The target, a DUF3293 domain-containing protein from Acidithiobacillus: MDSVYRNSHYLIPGQLNLHIGGPAYGVRAAIITAWNPQSEPLSPWQNRIRQRRLVRLLDANGYRFLRSCCGVDAWWEESLMVFTMNESAAVKLARQFGQKAFVYLDGRRVWLVYV

The starting design, a 94-residue minibinder: MPRIRPNRNFEILDPDGNSRAAELIGSLESSDRTRVTLFFEEEGEILAFHVPIDATVDDLARRYNEQFPGEKSVVIRPITAAEGRRLLERYRRQ

Structure prediction before any mutation:
Amino acid sequence: MDSVYRNSHYLIPGQLNLHIGGPAYGVRAAIITAWNPQSEPLSPWQNRIRQRRLVRLLDANGYRFLRSCCGVDAWWEESLMVFTMNESAAVKLARQFGQKAFVYLDGRRVWLVYV
Amino acid sequence: MPRIRPNRNFEILDPDGNSRAAELIGSLESSDRTRVTLFFEEEGEILAFHVPIDATVDDLARRYNEQFPGEKSVVIRPITAAEGRRLLERYRRQ
């Protein structure tokens, strides 16, 4: 199992600090990133371009979201907490951006979902 | 040299005199409390810097410049919230 995901914080900085398997505090959302597809580091510029593409796609489809960060210690990625996105939509989006997994909040618990 | 905290608002200034506002929106200390990850909002994006707990704004500028080595080197200084708002308003008008 990829312990990196399970040991990570999933943050709305200053507001929420979530962990895989922990409480979702009533939030229904998917947390998705465009950064570092297949967990392979890209340059900051490449990641910025990819994240802006994800934002534009979410806007075009009418989703509401907040910017979030996931990581631990020196490793951090920007992500988006996308409200009310269903799990199947999140799987398709994560695959489109080459992600191995995403985080799903069902209101009660924080789940790691492999794609 | 000013400490990063407790300041919340910062100016990022390049050598051409262009400046941007950044806001410290959260932090997370390491378990041994020797380091901290600082989260800034800059132009609608989040940047994270993992620095020593006693890092200064000059240390932050060095980390910023390391992350963006193809760009002009910046300096960073703390500013007031009012100064930050003025920078954001000026930037949006451009």
């Amino acid at each position: 199992m990829d312990s990196v995901y399970r040991n990570s914080h999933y943050l709305i900085p200053g507001q929420l600090n979530l962990h895989i398997g922990g409480p979702a505090y009533g939030v229904r959302a998917a947390i998705i990133t465009a950064w570092n597809p297949q967990s392979e580091p890209l340059s900051p510029w490449q990641n910025r371009i990819r994240q802006r593409r994800l934002v534009r796609l979410l806007d075009a489809n009418g989703y509401r979201f907040l910017r979030s960060c996931c990581g631990v210690d020196a490793w951090w990625e920007e992500s988006l907490m996308v409200f009310t996105m269903n799990e199947s939509a999140a799987v398709k989006l994560a695959r489109q951006f080459g992600q191995k997994a995403f985080v799903y909040l069902d209101g009660r618990r924080v789940w790691l979902v492999y794609v | 040299m000013p400490r990063i905290r407790p300041n919340r608002n910062f100016e990022i200034l390049d050598p051409d005199g262009n400046s941007r506002a950044a806001e410290l929106i959260g932090s997370l200390e390491s378990s041994d409390r020797t380091r901290v990850t600082l989260f800034f909002e800059e132009e609608g994006e989040i940047l994270a810097f993992h620095v020593p707990i006693d890092a200064t704004v000059d240390d932050l500028a060095r980390r910023y410049n390391e992350q963006f080595p193809g760009e002009k080197s910046v300096v960073i200084r703390p500013i007031t919230a009012a100064e930050g708002r003025r920078l954001l308003e000026r930037y949006r008008r451009q």

The site spanned target strands bearing His9, Leu11, Arg67, Ser68, Cys69, Trp76 and Glu78, loops bearing Pro13, Gly14, Trp35, Asp73 and Ala74, and helical residues Pro44, Trp45, Arg48 and Arg52. The binder met it mainly through its second, third and fourth strands. All structures and binding effects here are model predictions, and experiments might show otherwise.

Each candidate was made by substitution in the incumbent, the best design so far, and compared with it.

## Candidate 1: E45D

Shortening the acid at binder position 45, on the fourth strand, was predicted to be harmless. Like Glu45, Asp45 lay against target Arg48 and formed salt bridges with Arg48 and Arg52. Binder Ile46 gained contact with target Glu78, but the new carboxylate also sat near that residue's like charge. With no clear gain, the starting design remained the incumbent.

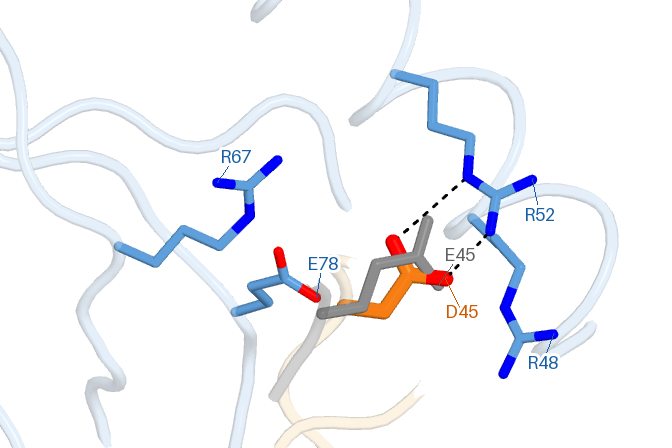
E45D beside target Arg48, Arg52, Arg67 and Glu78, with the old side chain gray, the new one orange and target residues blue. In every panel, a dashed line is a polar contact in that particular model; a bond that most other predictions lack is treated as absent in the text.

## Candidate 2: F39R/I46V/H50F

These substitutions were predicted to be very harmful, leaving no reliable binding arrangement. Binder Phe39 had covered target Leu11, Pro13, Cys69 and Trp76, with Ile46 alongside, while binder His50 had hydrogen-bonded to the backbone of target Asp73. The candidate put charge into a nonpolar patch, trimmed a neighboring side chain and removed a hydrogen-bonding ring, so the blame could not be divided.

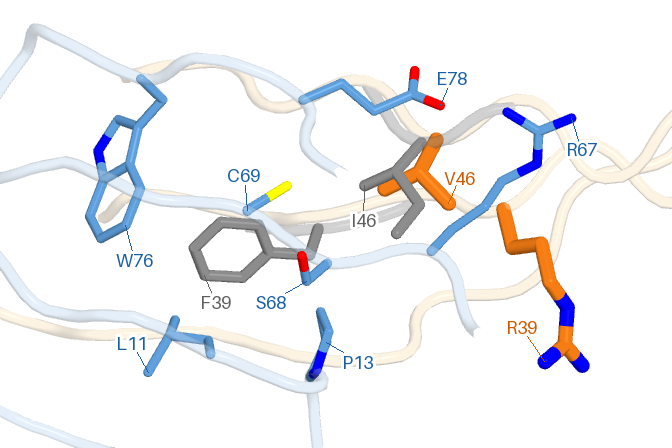
I46V and F39R laid onto the earlier design's pose, with target Leu11, Pro13, Cys69 and Trp76.

## Candidate 3: L28R/E45R/H50T

The predicted effect was again severely harmful, and the binder could not be placed with confidence. Its Leu28 had rested against target His9 and Trp76, and its His50 against Asp73 and Ala74. Reversing the charge at binder position 45 would set an arginine opposite target Arg48 and Arg52, a plausible source of repulsion, though it was not tested alone.

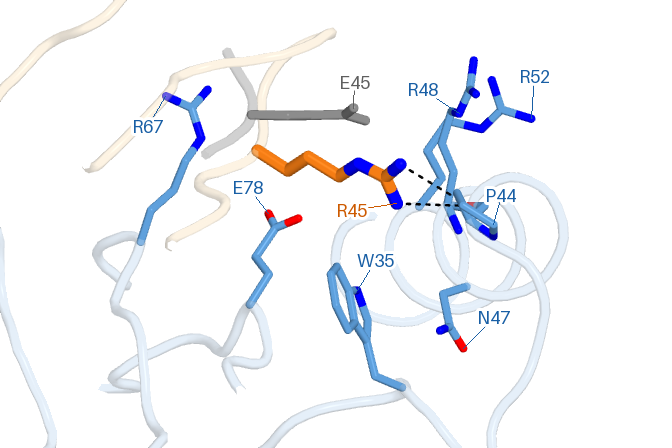
E45R with target Arg48, Arg52, Arg67 and Glu78.

## Candidate 4: F39I

This single substitution on the binder's third strand was predicted to be very harmful. No dependable complex emerged, although the side chain remained hydrophobic. The flat phenylalanine ring had spanned target Leu11, Pro13, Cys69 and Trp76, and a smaller, branched isoleucine probably could not cover the same surface.

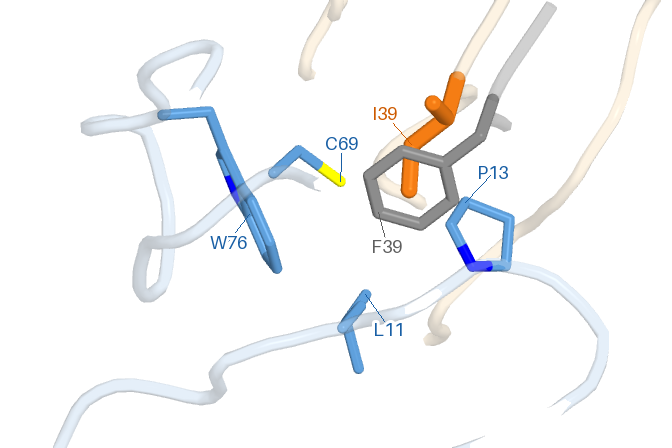
F39I with target Leu11, Pro13, Cys69 and Trp76.

## Candidate 5: I25Y

A tyrosine at position 25, on the binder's second strand, was predicted to be strongly harmful. Ile25 had made a compact nonpolar contact with target Pro13. Aromatic rings often stack well on proline, but here the complex became uncertain, suggesting that the longer, hydroxyl-bearing side chain fitted poorly.

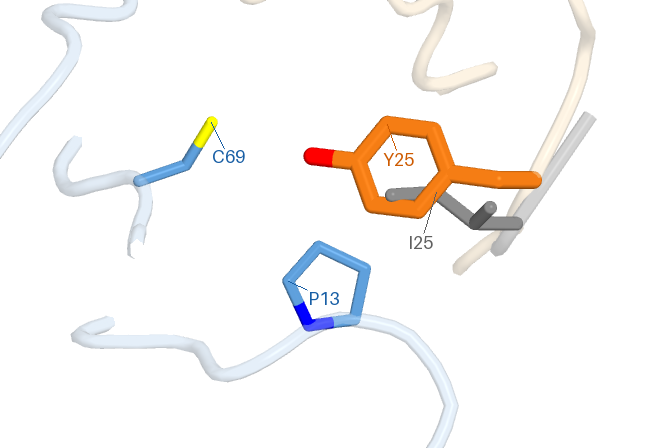
I25Y with target Pro13 and Cys69.

## Candidate 6: E45L/L47Y/Q67M

Together these were predicted to be highly harmful, with no trustworthy placement of the binder. Its Leu47 had only grazed target Arg48, and its Gln67, on the first helix, had only grazed target Pro44. Leucine at binder position 45 could not retain the salt bridges to target Arg48 and Arg52, although the other substitutions may also have contributed.

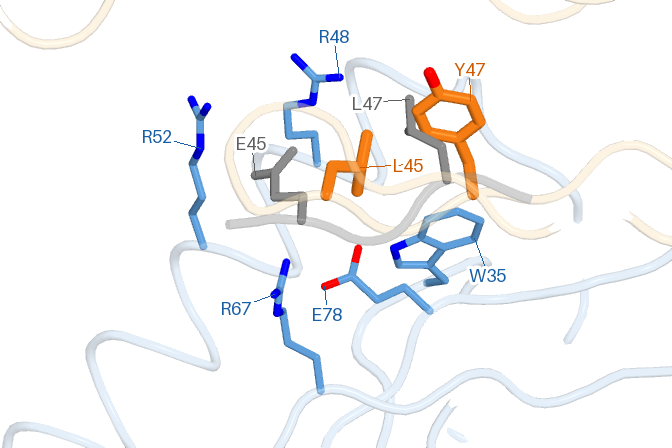
E45L and L47Y with target Trp35, Arg48, Arg52 and Glu78.

## Candidate 7: G26A

Adding a methyl group at binder position 26 was predicted to be harmful. Gly26, on the second strand, had lightly brushed target Pro13 and Gly14, and with alanine the arrangement became uncertain. Glycine may have allowed a close approach to this loop, or a backbone shape that other residues adopt less easily.

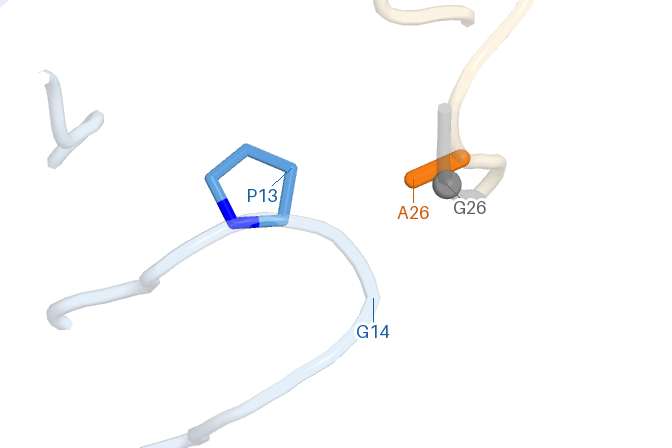
G26A with target Pro13 and Gly14.

## Candidate 8: I46V

Now tested alone, this substitution was predicted to be harmful. Binder Ile46 had touched target Pro13, Arg67, Ser68 and Cys69 and made a backbone hydrogen bond to Glu78. Val46 kept only the contacts with Arg67 and Cys69. Losing one carbon apparently shortened its reach and unsettled the strand enough to cost the hydrogen bond.

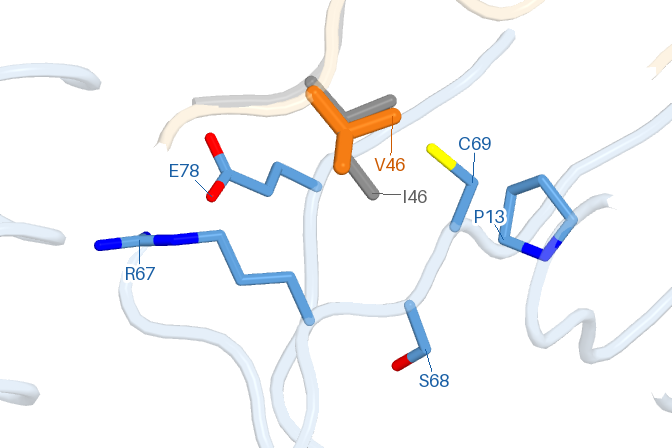
I46V with target Pro13, Arg67, Ser68, Cys69 and Glu78.

## Candidate 9: I25R/L28T/E45S

This combination was predicted to be very harmful and gave no credible complex. It made the binder's nonpolar contacts with target Pro13, His9 and Trp76 more polar, and removed the charge that had paired with target Arg48 and Arg52. Any of these changes could have mattered.

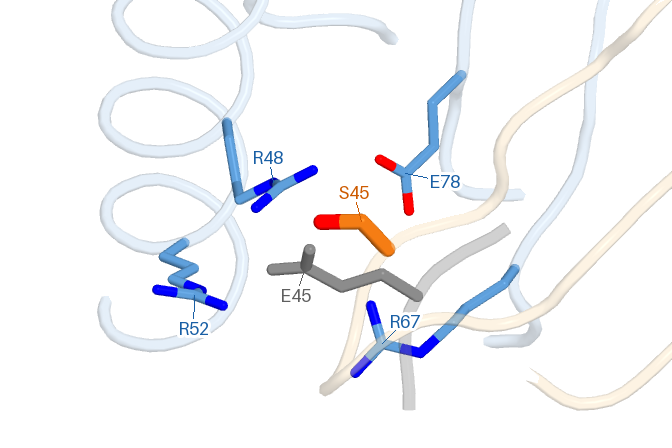
E45S with target Arg48, Arg52, Arg67 and Glu78.

## Candidate 10: G26I

Isoleucine in place of binder Gly26 was predicted to be severely harmful. As with alanine, the binder's position became uncertain, but the penalty was larger. That trend suggested little room for a side chain beside target Pro13 and Gly14.

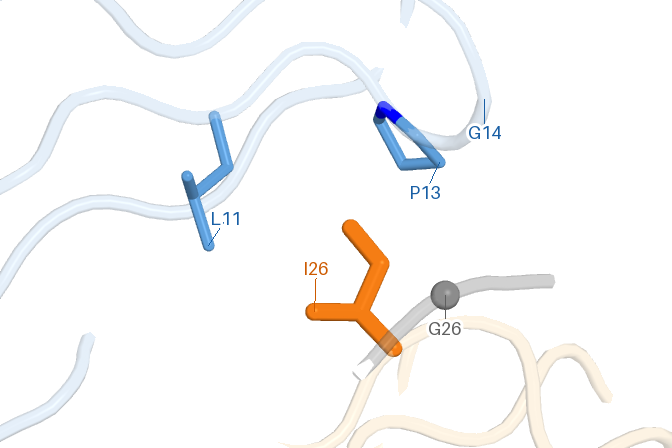
G26I with target Leu11, Pro13 and Gly14.

## Candidate 11: L28K/E45D/L47M

The three substitutions were predicted to be strongly harmful, with no reliable structure for the complex. Because E45D had been harmless alone, suspicion fell on the others. Lysine brought charge to where binder Leu28 had met target His9 and Trp76, while methionine replaced binder Leu47 near target Arg48. Their effects could not be separated.

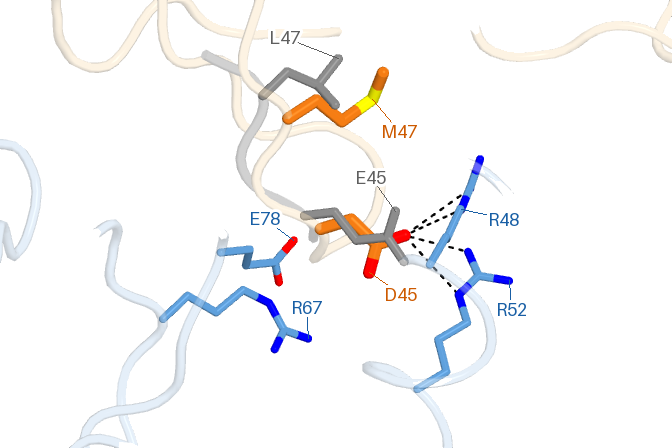
E45D and L47M with target Arg48, Arg52, Arg67 and Glu78.

## Candidate 12: E45D/Q67Y/F68L

This set was predicted to be very helpful, and the candidate became the incumbent. Where binder Gln67 had scarcely reached target Pro44, Tyr67 lay against Trp35, Pro44 and Arg48 and made a hydrogen bond involving backbone with Arg48. A broad aromatic ring suits such neighbors, offering a face to tryptophan, proline and arginine alike. In the adjoining binder loop, Leu68 gave up Phe68's contact with target Pro44 and just brushed Trp45.

Binder Asp45 kept the salt bridges, again close to target Glu78. Binder Glu42 gained a salt bridge and a backbone hydrogen bond to target Arg48, and binder Glu43 paired with target Arg52. Since E45D alone had changed little, the substitutions at 67 and 68 were the likelier source of the gain, but neither was isolated.

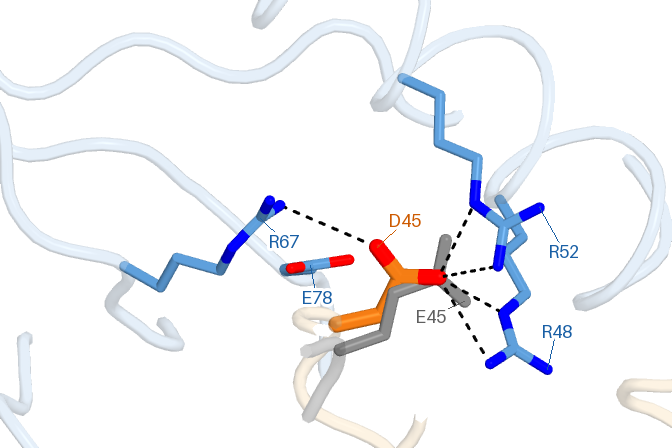
E45D with target Arg48, Arg52, Arg67 and Glu78.

## Candidate 13: L47F

Phenylalanine at binder position 47 was predicted to be very harmful, leaving the binding arrangement unresolved. Leu47 had made only glancing contact with target Arg48, so the contacts did not explain the size of the loss. The ring may have crowded the interface or disturbed the binder's own fold.

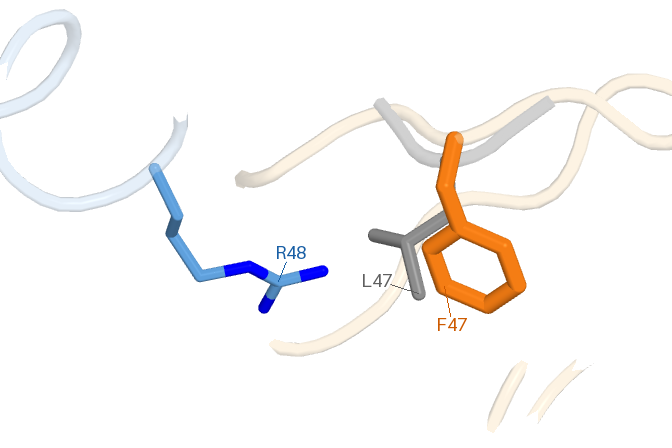
L47F with target Arg48.

## Candidate 14: A48P

Proline at position 48, on the binder's fourth strand, was predicted to be helpful and was carried forward in the new incumbent. Ala48 had touched only target Trp76, whereas Pro48 also reached Trp35 and Cys69, and binder Leu47 settled against target Arg48. Binder Thr37 lost its hydrogen bond to the backbone of target Asp73, and binder Ile46 lost contact with target Ser68. Proline often disrupts strands, but here its compact ring seemed to fill a nonpolar recess well enough to outweigh those losses.

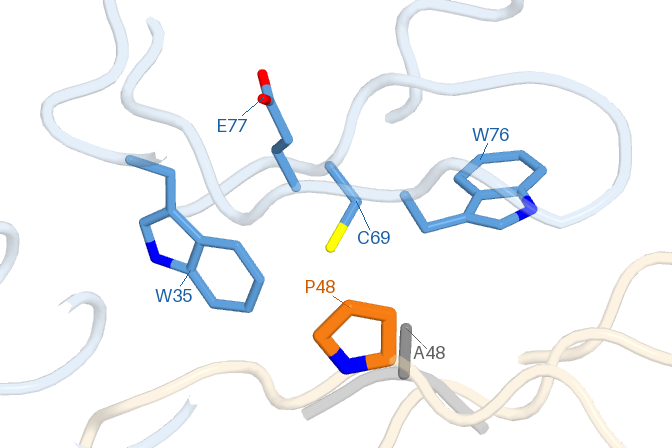
A48P with target Trp35, Cys69, Trp76 and Glu77.

## Candidate 15: D45Q/I46H/Y67D

These substitutions were predicted to be severely harmful, and no convincing complex remained. The binder lost the charge facing target Arg48 and Arg52, the aliphatic side chain against Pro13 and Cys69, and the aromatic ring against Trp35 and Pro44. With all three regions altered, no single cause could be assigned.

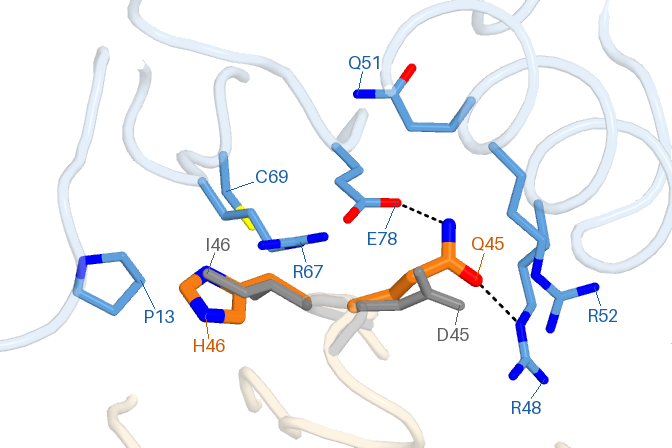
I46H and D45Q with target Pro13, Arg48, Arg52, Arg67, Cys69 and Glu78.

## Candidate 16: P48E

Replacing binder Pro48 with glutamate was predicted to be highly harmful. The binder no longer had a well-defined placement. Alanine and proline, both small and nonpolar, had fitted beside target Trp76, whereas a longer, charged side chain would probably be costly to bury among Trp35, Cys69 and Trp76.

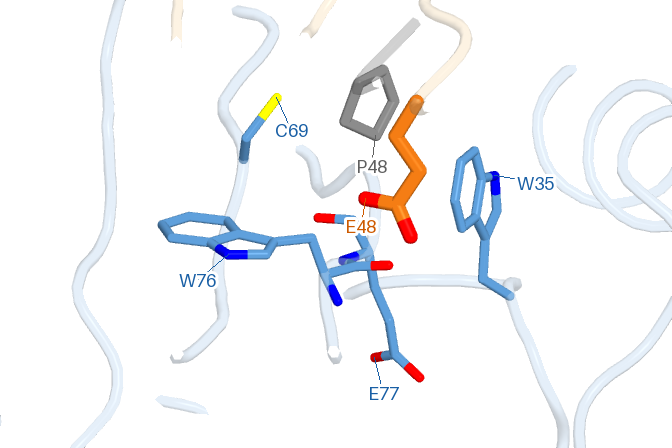
P48E with target Trp35, Cys69, Trp76 and Glu77.

## Candidate 17: I25Q/D45E/E66L

The predicted effect of this trio was very harmful. Binder Gln25 only skimmed target Pro13 and Gly14, where isoleucine had rested firmly on Pro13. Binder Glu45 retained the salt bridges, and Leu66, on the first helix, kept Glu66's contact with target Pro44 and its backbone-to-backbone hydrogen bond with Trp45. Target Arg48, however, lost its backbone hydrogen bond with binder Glu42 and its contact with binder Leu47. Weaker packing at position 25 was one plausible cause, unproven in this combination.

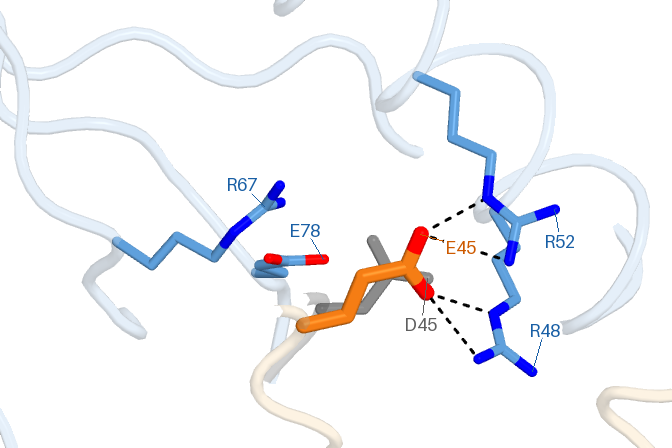
D45E with target Arg48, Arg52, Arg67 and Glu78.

## Candidate 18: V75T

This substitution on the binder's fifth strand was predicted to be harmless. Neither valine nor the similarly shaped threonine made lasting contact with the target, consistent with the negligible effect. The incumbent kept Val75.

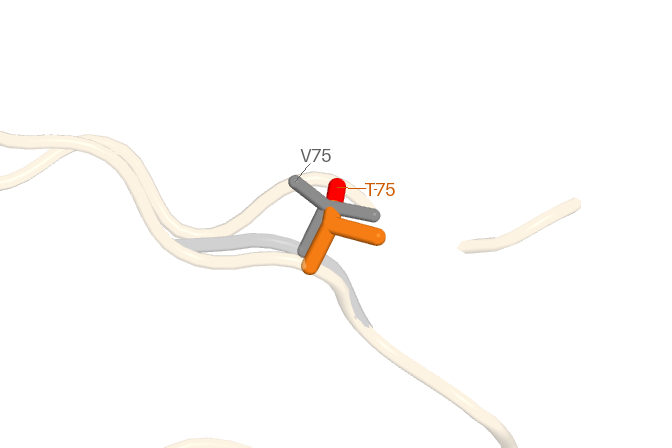
V75T, with no target residue close enough to be drawn.

## Candidate 19: L28R/E66D/L68F

In combination, these were predicted to be strongly harmful. Binder Arg28 preserved leucine's contacts with target His9 and Trp76 and added a hydrogen bond to His9. Binder Asp66 still touched target Pro44 but lost the backbone bond to Trp45, and binder Phe68 made no steady contact. Elsewhere, binder Phe39 left target Pro13, while target Arg48 lost its backbone hydrogen bond with binder Glu42 and its packing with binder Asp45. The new hydrogen bond evidently did not offset this wider loosening, whichever substitution caused it.

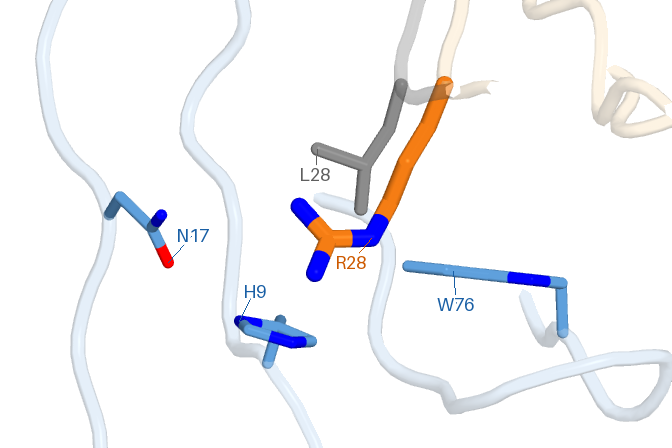
L28R with target His9, Asn17 and Trp76.

## The resulting design

Candidate 14, carrying E45D/A48P/Q67Y/F68L, was the best overall. It was predicted to bind far better than the starting design, with a confidently modelled interface.

Its sequence: MPRIRPNRNFEILDPDGNSRAAELIGSLESSDRTRVTLFFEEEGDILPFHVPIDATVDDLARRYNEYLPGEKSVVIRPITAAEGRRLLERYRRQ

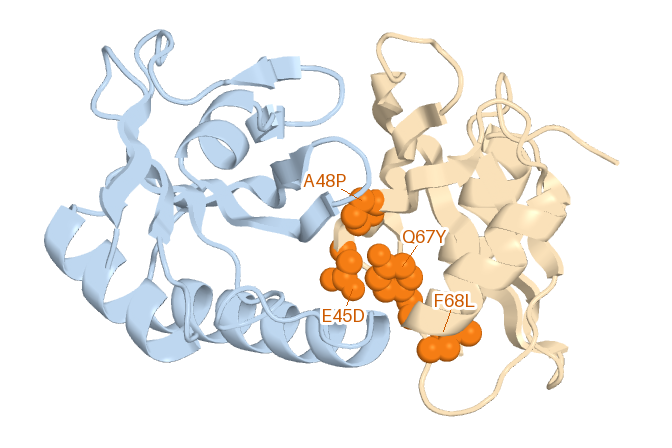
The whole final complex, with the target pale blue, the binder pale orange and side chains that differ from the start as orange spheres.

## What the predictions favored

At the target's largely nonpolar patch of Leu11, Pro13, Trp35, Cys69 and Trp76, the predictions favored closely fitted binder side chains: an aromatic Phe39, isoleucine at 25 and 46, and a compact proline at 48. Glycine was preferred at binder position 26 and leucine at 47. Binder Leu28, Thr37 and His50 completed the interface around target His9, Asp73, Ala74 and Trp76, though none was varied alone.

Opposite target Arg48 and Arg52, the favored designs carried acids: aspartate or glutamate at binder position 45, supported by Glu42 and Glu43. Near target Trp35, Pro44 and Trp45, the best design used an aromatic Tyr67 together with Leu68, alongside a backbone hydrogen bond from binder Glu66.

The predictions argued against shrinking binder residues 39 or 46, adding bulk at 25, 26 or 47, and burying an acid at 48. Every candidate lacking an acid at binder position 45 also fared badly, though always with other substitutions present.